The target was a C2H2-type domain-containing protein from Saccharopolyspora, possibly a single domain of it, and the binder was an antibody Fv.

Target sequence: MLELCVTARCDDCGDLYGAHVDGVVHFRTAVEAAKEITTPYHDELTWVVGDNGRLRCDVCEARRWCAEYGHDWSKWLHVMRQDVAELLTYRMRFCSRCPETETTGSTGSKEVTA

Starting design: VH: QVQLQESGPGLVKPSETLSLTCTVSGGRLDYFRYSWGWIRQPPGKGLEWIGSINYKGVASYNPSLKSRVTISVDTSKNQFSLKMNSMTAADTAVYYCARGSTPVYLDPKRKNTGYIGYWGQGTLVTVSS VL: QSALTQPPSVSGAPGQRVAISCTGSSANIGGGYYVHWYQQLPRTAPKLLIYGNSKRYSGVPDRFSGSQSGTSASLVITGLQPEDEADYFCQSEDDSLDAEVFGTGTKVTVL

Modelled complex:
């Protein structure tokens, strides 16, 4: 049996709703899709439907929020590379609001110790 | 809906290594807002944060335990694990796995601290000879 | 010494108001870290009640409220119900301990 379904795609990054959780979600109608993707479960970040009907996923919306207010950086965390025969260390910090990261020290750590 | 289930031995001999696994259903481990953690509670006592691992696989540990604790992720099984070396009677506790989250829409001037929206049921680990 | 101190117990009759303090320092609550609150019913895992100092988690009755001032936070239960008899924990982060920290816990008894 062939059936039609609706999926929601972010117009900013191209990701499909649900892909990063349990797989792409399929809806019966566009109205049902718009309602689902904009309804928060508890305090979860939702997708946004713009005035022009464009869709923005939760990830892209988080990045826009940080573009307005700045990042909330963690402290620098030491990370060891697990795929090298020689132990290399570098530092990362993570934004608590969006998926932005910063990395430093991997080459500098090696040069300092050498 | 997200569900967390601890698995592992309920009895560990002194000086041995505890190994626990948390199986995650209804969600993926690599979403940027979530961290995956272990908390313990000795019988009749309070809660102690052991450590957590973020979506990039970077772990943070309670410094009081850091020398003997390792948290790791197996994305192929949607699981994360706790290994704790050199167990003593003081380590007897209920061990919880947990999903931590950081809020996005709160005050941008404050420092975020993750909250724990989902807890496993807990598993009692007794350290006894 | 715990970084977040709570009274060991509080009690009230049904319908009354109880308040639970969470006393911290400039290293945690006073340094701008949020406070979260958990309820632990007997023989169960904790569950989230309040996050971000004052926001109720989904499904939490509006008789639960939270606030923060200075280095301390407070959880208030109005209209106390028998099912509110549980242990309550605050949680934050501490710069000196470099750790997530839980309060010492408060047992609420409904008389």
């Amino acid at each position: 049996m062939l059936e039609l379904c609706v999926t929601a795609r972010c117009d900013d990054c191209g990701d499909l709703y649900g892909a990063h959780v349990d797989g792409v979600v399929h809806f019966r109608t566009a109205v049902e899709a718009a309602k689902e993707i904009t309804t928060p479960y508890h305090d979860e970040l939702t997708w946004v439907v713009g005035d022009n009907g464009r869709l923005r996923c939760d990830v892209c919306e988080a990045r826009r929020w940080c573009a307005e207010y700045g990042h909330d950086w963690s402290k620098w965390l030491h990370v060891m590379r697990q795929d090298v025969a020689e132990l290399l260390t570098y530092r990362m910090r993570f934004c608590s609001r969006c998926p932005e990261t910063e990395t430093t020290g991997s080459t500098g750590s090696k040069e300092v110790t050498a | 809906q997200v569900q967390l289930q601890e698995s592992g031995p309920g009895l560990v001999k002194p000086s041995e290594t505890l190994s626990l696994t948390c199986t995650v259903s209804g969600g993926r481990l690599d979403y940027f807002r979530y961290s995956w953690g272990w908390i313990r509670q000795p019988p009749g006592k309070g809660l102690e944060w052991i450590g957590s691992i973020n979506y990039k696989g970077v772990a943070s540990y309670n410094p009081s335990l850091k020398s003997r604790v390792t948290i790791s992720v197996d994305t192929s099984k949607n699981q994360f694990s706790l290994k704790m070396n050199s167990m003593t009677a003081a380590d007897t506790a209920v061990y919880y796995c947990a999903r931590g989250s950081t809020p996005v829409y709160l005050d941008p001037k404050r420092k975020n601290t993750g909250y724990i929206g989902y807890w496993g049921q807990g598993t009692l680990v007794t350290v006894s000879s | 010494q715990s970084a977040l101190t709570q009274p060991p117990s509080v009690s009230g009759a049904p319908g009354q108001r109880v308040a639970i303090s969470c006393t911290g320092s400039s290293a945690n609550i006073g340094g701008g870290y949020y406070v979260h609150w958990y309820q632990q019913l007997p023989r169960t895992a904790p569950k989230l009640l309040i996050y971000g100092n004052s926001k109720r988690y989904s499904g939490v009755p509006d008789r639960f409220s939270g606030s923060q001032s200075g280095t301390s936070a407070s959880l208030v239960i109005t209209g106390l119900q028998p099912e509110d008899e549980a242990d309550y924990f605050c949680q934050s982060e501490d710069d000196s301990l470099d750790a997530e920290v839980f309060g010492t816990g408060t047992k609420v008894t409904v008389l």

The site comprised a helical face (Asp58 to Tyr69), strand residues Leu77, Val79 and Phe94, and loops including Tyr41 to Leu45 and Ser96 to Pro99. Binder residues carry H: (heavy) or L: (light) and are numbered sequentially along each chain; target residues have no prefix. All structures, and every gain, loss or neutral effect, were computed rather than measured.

## Round 1

For H:Asn54 to Val, H:Arg99 to Pro and H:Val104 to Gln together, the predicted verdict was greatly reduced binding. H:Val54 still touched Phe94, while H:Pro99 lost a marginal contact with Glu44. H:Gln104 traded Arg97 packing for hydrogen bonds to Asp43 and Ser96, and H:Tyr55 lost its bond to the Pro99 backbone. No single replacement could be blamed.

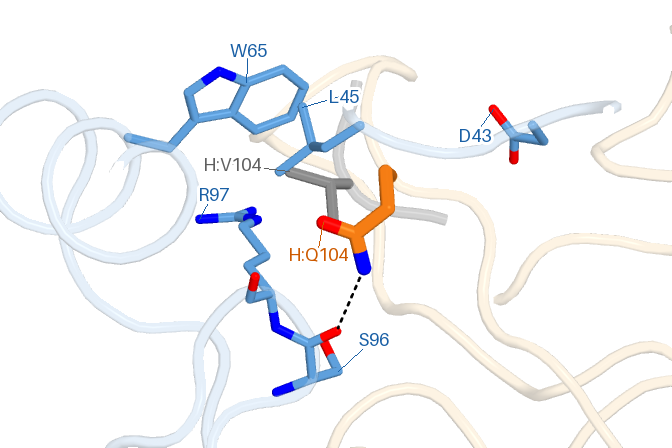
H:Val104 to Gln near Asp43, Leu45, Ser96 and Arg97, with the old side chain gray, the new orange and target residues blue. Here and below, any dashes link polar atoms that lie close in one sampled model; the text counts only contacts that most of the models share.

## Round 2

H:Asn54 to Arg, in CDR-H2, counted as a predicted loss for binding. Arginine still lay against Phe94, but the pose shifted, separating H:Val58 from Val79 and H:Phe32 from Ala62. The long, charged side chain may have fitted poorly beside this hydrophobic patch.

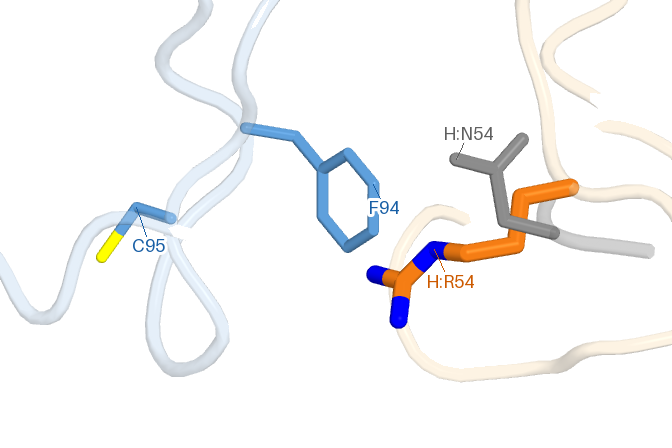
H:Asn54 to Arg beside Phe94 and Cys95.

## Round 3

With H:Lys56 to Ile, the modelled complex was less stable. Isoleucine kept the Phe94 contact and added Met92, but nearby H:Val58 lost Leu77. Its branched side chain may have disturbed the seating of CDR-H2.

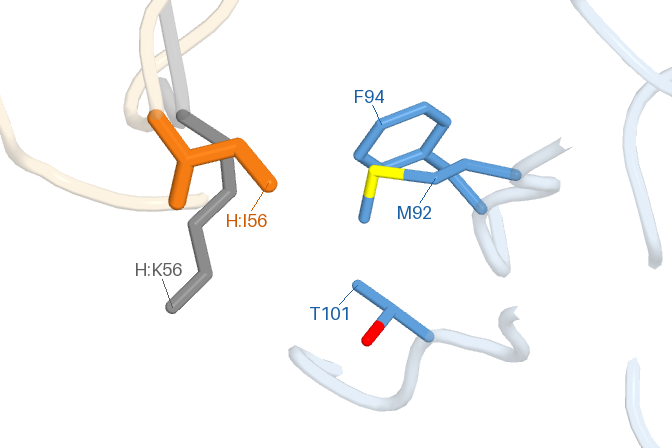
H:Lys56 to Ile near Met92, Phe94 and Thr101.

## Round 4

Carrying H:Val104 to Pro, the binder was predicted to attach about as firmly as before. This CDR-H3 position retained Leu45 and gave up Arg97, suggesting that the latter contact was dispensable. The starting design remained the parent sequence.

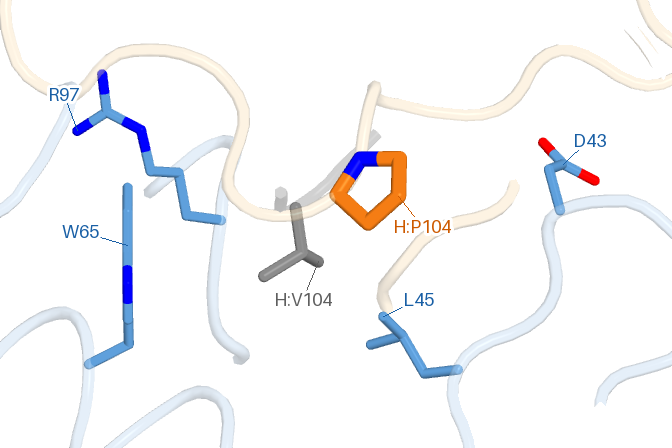
H:Val104 to Pro near Asp43, Leu45, Trp65 and Arg97.

## Round 5

H:Arg110 to Val, in CDR-H3, gave a probably better binder by computation and became the parent sequence. Arginine had grazed Asp72 and Arg97; valine grazed only Arg97. Elsewhere, H:Tyr105 gained contact with Ala62 and L:Tyr57 with Asp43. Removing a positive charge near Arg97 may have eased repulsion and let the loop settle.

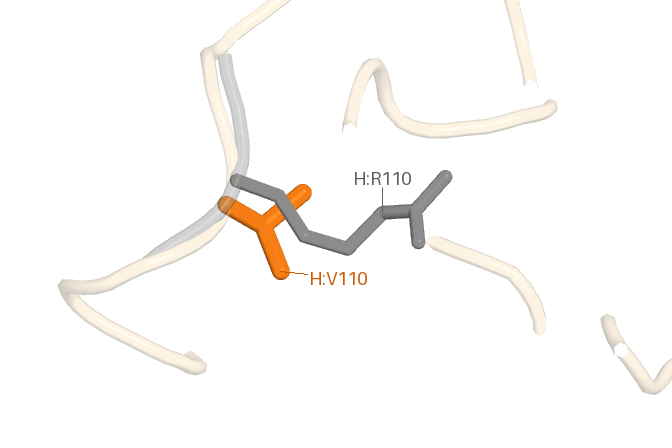
H:Arg110 to Val, with no target residue close enough to draw.

## Round 6

The computed verdict on H:Arg33 to Asp was sharply reduced binding. In the parent sequence, this CDR-H1 arginine had met Asp43 through a salt bridge and a backbone hydrogen bond, and rested on Leu45. Aspartate lost all three and sat near Glu44 and Asp58, where like-charge repulsion plausibly drove the accompanying shift in pose.

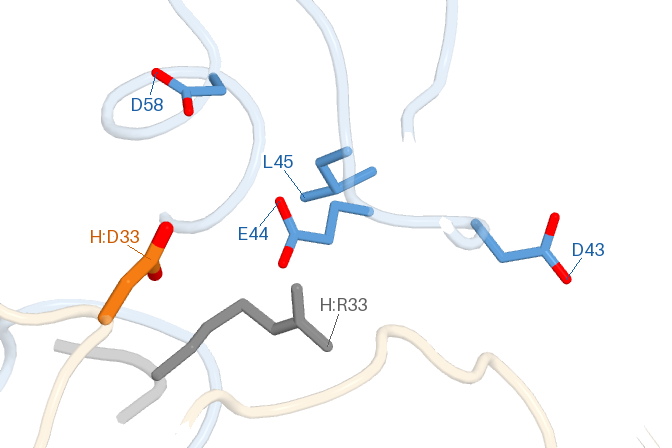
H:Arg33 to Asp near Asp43, Glu44, Leu45 and Asp58.

## Round 7

Together, H:Phe32 to Leu, H:Asn112 to Leu, L:Tyr57 to Met and L:Ser58 to Glu amounted to a large predicted loss. H:Leu32 no longer reached Ala62 or Cys98, and H:Leu112 lacked asparagine's hydrogen bond to Ser96. L:Met57 lost Asp43, L:Glu58 lost His42, and the pose moved. Smaller packing surfaces and lost polar contacts may both have contributed.

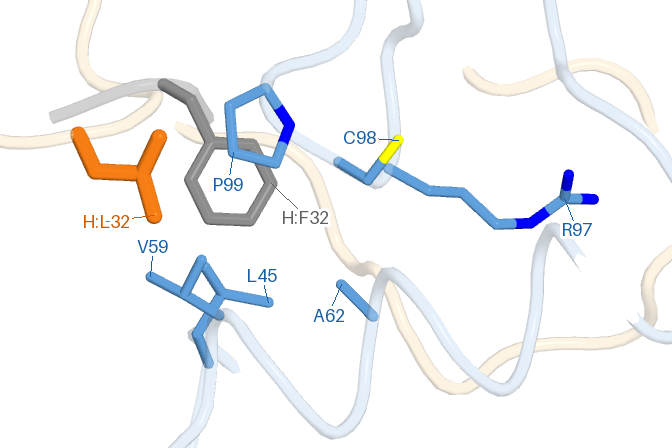
H:Phe32 to Leu among Val59, Ala62, Arg97, Cys98 and Pro99.

## Round 8

With H:Gly57 to Glu, H:Thr102 to Phe, H:Gly114 to Ala and L:Glu93 to Tyr, the complex was predicted to be more stable, and all four entered the parent sequence. Only H:Phe102 steadily touched the target, packing on Ser96 without threonine's backbone hydrogen bond. L:Asp98 gained packing against Lys75, but the contacts did not clearly explain the improvement.

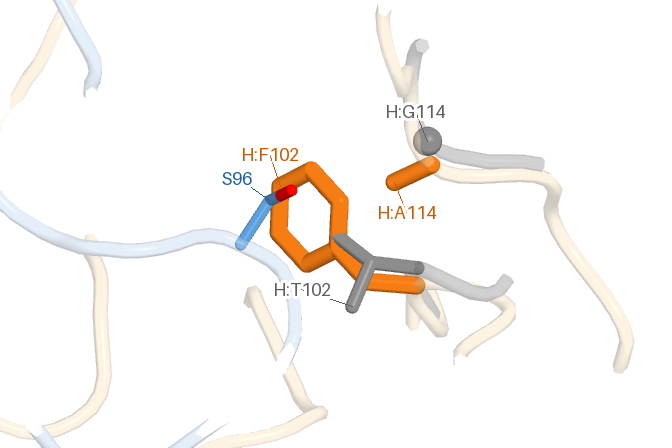
H:Thr102 to Phe and H:Gly114 to Ala, shown with Ser96.

## Round 9

Carrying L:Gly31 to Ala, the binder was expected to attach less firmly. Neither residue at this CDR-L1 position steadily contacted the target. Despite new polar contacts with Glu44, H:Tyr105 lost Ala62 and H:Pro108 lost Trp65, suggesting an indirect effect on CDR-H3.

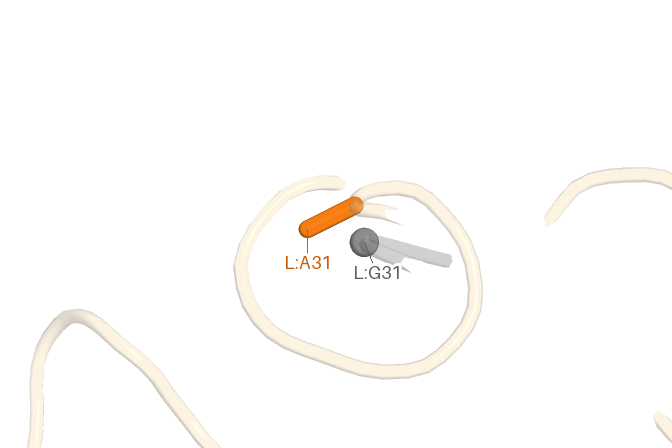
L:Gly31 to Ala, with no target residue within drawing range.

## Round 10

H:Arg99 to Lys was computed to be a probably neutral change and was not retained. Lysine formed a salt bridge with Glu44, which arginine had only brushed. The cost of shedding water from both charges may have offset the attraction.

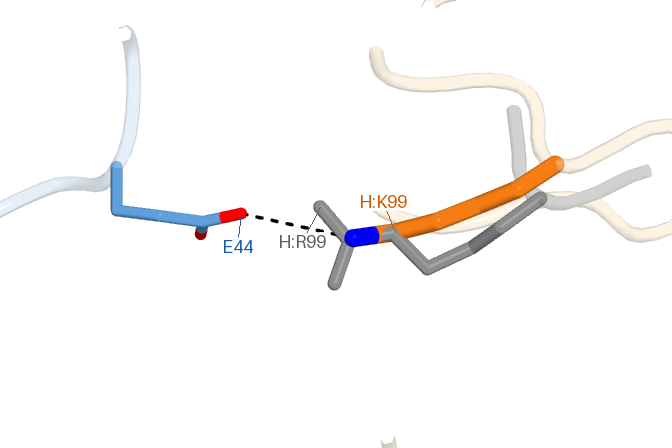
H:Arg99 to Lys beside Glu44.

## Round 11

For H:Tyr55 to Gly, H:Val58 to Ile, H:Pro108 to Asn and L:Tyr57 to Leu, the predicted verdict was much weaker binding, and the binder could not be placed reliably. The original residues had covered Phe94 and Pro99, the Leu77 strand patch, Trp65 and Tyr69, and His42 and Asp43, respectively. Altering these together probably removed too much support.

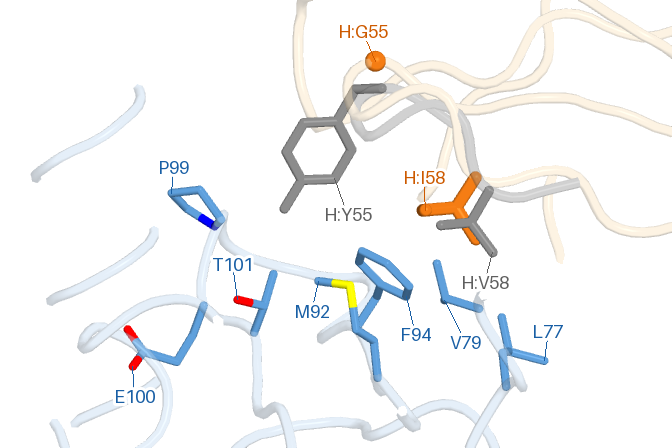
H:Val58 to Ile and H:Tyr55 to Gly, laid onto the earlier pose near Leu77, Val79, Phe94 and Pro99.

## Round 12

L:Tyr51 to Glu, in the framework, ranked as a major predicted loss. Tyrosine had rested against Asp43, whereas glutamate made no lasting contact. H:Arg33 also lost its Asp43 salt bridge, and H:Tyr105 left Ala62. A carboxylate was probably unsuited to this acidic loop.

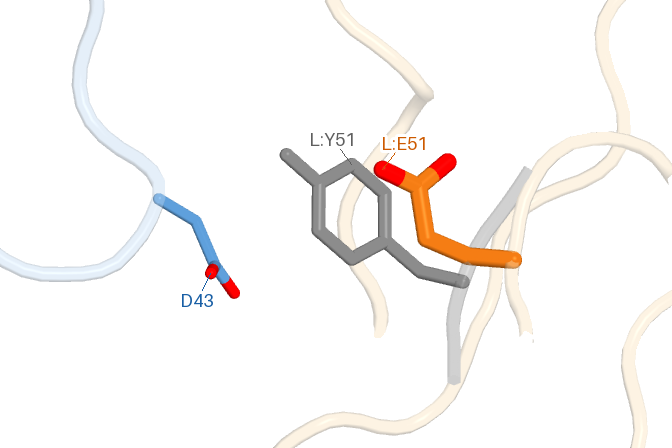
L:Tyr51 to Glu beside Asp43.

## Round 13

With H:Arg28 to Tyr, H:Val58 to Asp and H:Phe102 to Ile, the modelled complex was far less stable and had no dependable pose. The parent residues had contacted His20, the strand patch and Ser96, respectively. Placing a charge against Leu77, Val79 and Phe94 was a plausible cause, though it was not tested alone.

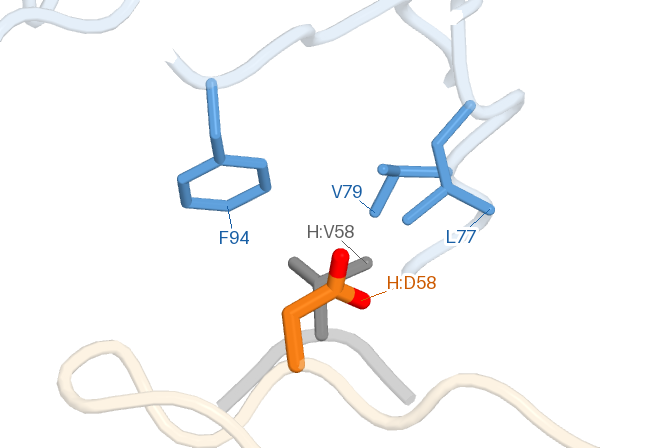
H:Val58 to Asp with Leu77, Val79 and Phe94.

## Round 14

Carrying H:Arg28 to Thr, H:Arg99 to His and H:Pro108 to Val, the binder was predicted to hold less firmly. H:Thr28 only skimmed His20, and H:His99 lost the faint Glu44 contact. H:Val108 kept Tyr69 but lost Trp65 and proline's backbone hydrogen bond to Arg97. Poorer coverage of the helix may have contributed.

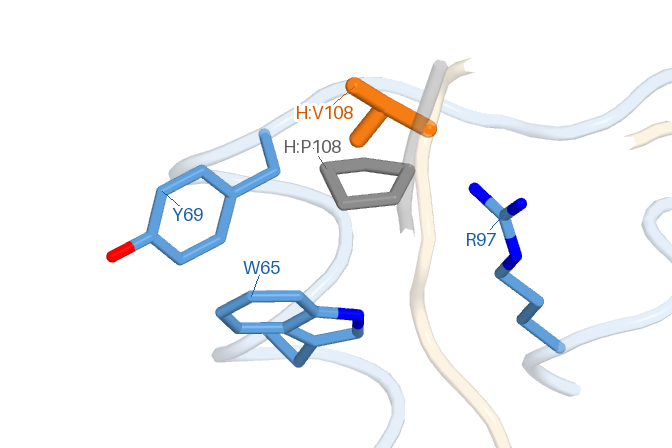
H:Pro108 to Val near Trp65, Tyr69 and Arg97.

## Round 15

H:Leu106 to Tyr, H:Tyr115 to Asn and L:Ser58 to Gly gave a probably worse binder in the prediction. H:Tyr106 lost a slight Trp65 contact. H:Asn115 and L:Gly58 still hydrogen-bonded to Asp43 and His42, respectively, but no longer packed against them, suggesting that hydrogen bonds alone were insufficient there.

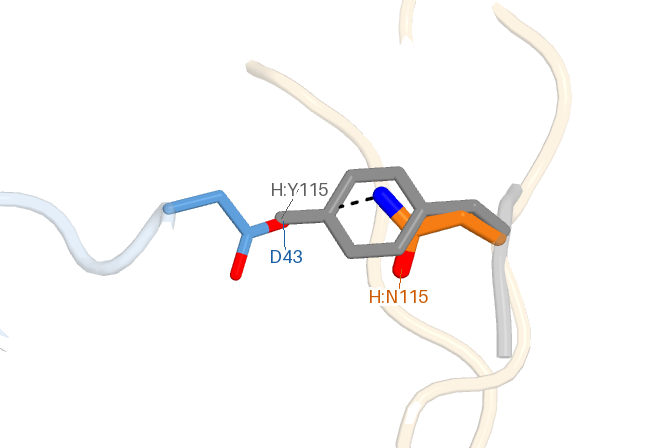
H:Tyr115 to Asn beside Asp43.

## Round 16

For H:Phe102 to Asn, H:Val104 to Pro and H:Lys111 to Pro, the computed verdict was improved binding, and all three were retained. H:Asn102 restored the hydrogen bond to the Ser96 backbone, H:Pro104 left Arg97 and only grazed Leu45, and H:Pro111 stayed marginally near Asp72. The Arg97 hydrogen bond passed from H:Pro108 to H:Asp107, and L:Asp95 gained a salt bridge with Lys75. The prolines may have stiffened CDR-H3, although H:Val104 to Pro alone had been neutral in an earlier parent sequence.

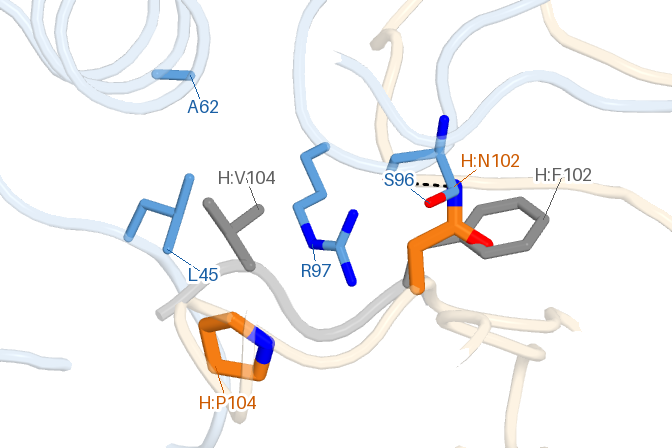
H:Val104 to Pro and H:Phe102 to Asn near Leu45, Ala62, Ser96 and Arg97.

## Final design and target preferences

The round 16 design, which built on rounds 5 and 8, was the best overall. It ranked far above the start, with a confidently predicted interface.

Final sequence: VH: QVQLQESGPGLVKPSETLSLTCTVSGGRLDYFRYSWGWIRQPPGKGLEWIGSINYKEVASYNPSLKSRVTISVDTSKNQFSLKMNSMTAADTAVYYCARGSNPPYLDPKVPNTAYIGYWGQGTLVTVSS VL: QSALTQPPSVSGAPGQRVAISCTGSSANIGGGYYVHWYQQLPRTAPKLLIYGNSKRYSGVPDRFSGSQSGTSASLVITGLQPEDEADYFCQSYDDSLDAEVFGTGTKVTVL

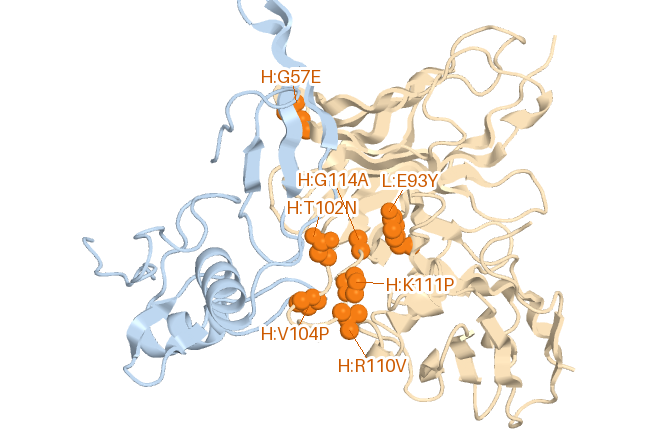
The final complex, with the target pale blue, the binder pale orange and side chains differing from the start as orange spheres.

The predictions favored hydrophobic and aromatic coverage of the helix and strands: H:Phe32 against Val59, Ala62 and Pro99, H:Tyr105 and H:Pro108 around Trp65, and H:Tyr55 and H:Val58 on the Phe94 patch. Much of this evidence came from combined replacements.

At the acidic loop around Asp43, they favored H:Arg33 and side chains able to pack as well as hydrogen-bond, such as H:Tyr115 and L:Ser58. The best model also had H:Asn102 bonded to Ser96, CDR-H3 backbone bonds to Arg97 and Asp72, uncharged H:Val110, and L:Asp95 and L:Asp98 paired with Lys75.

The predictions disfavored acidic residues at H:33 and L:51, arginine at H:54, isoleucine at H:56, alanine at L:31 and, less certainly, a charge at H:58. An added contact or salt bridge was not in itself enough to improve predicted binding.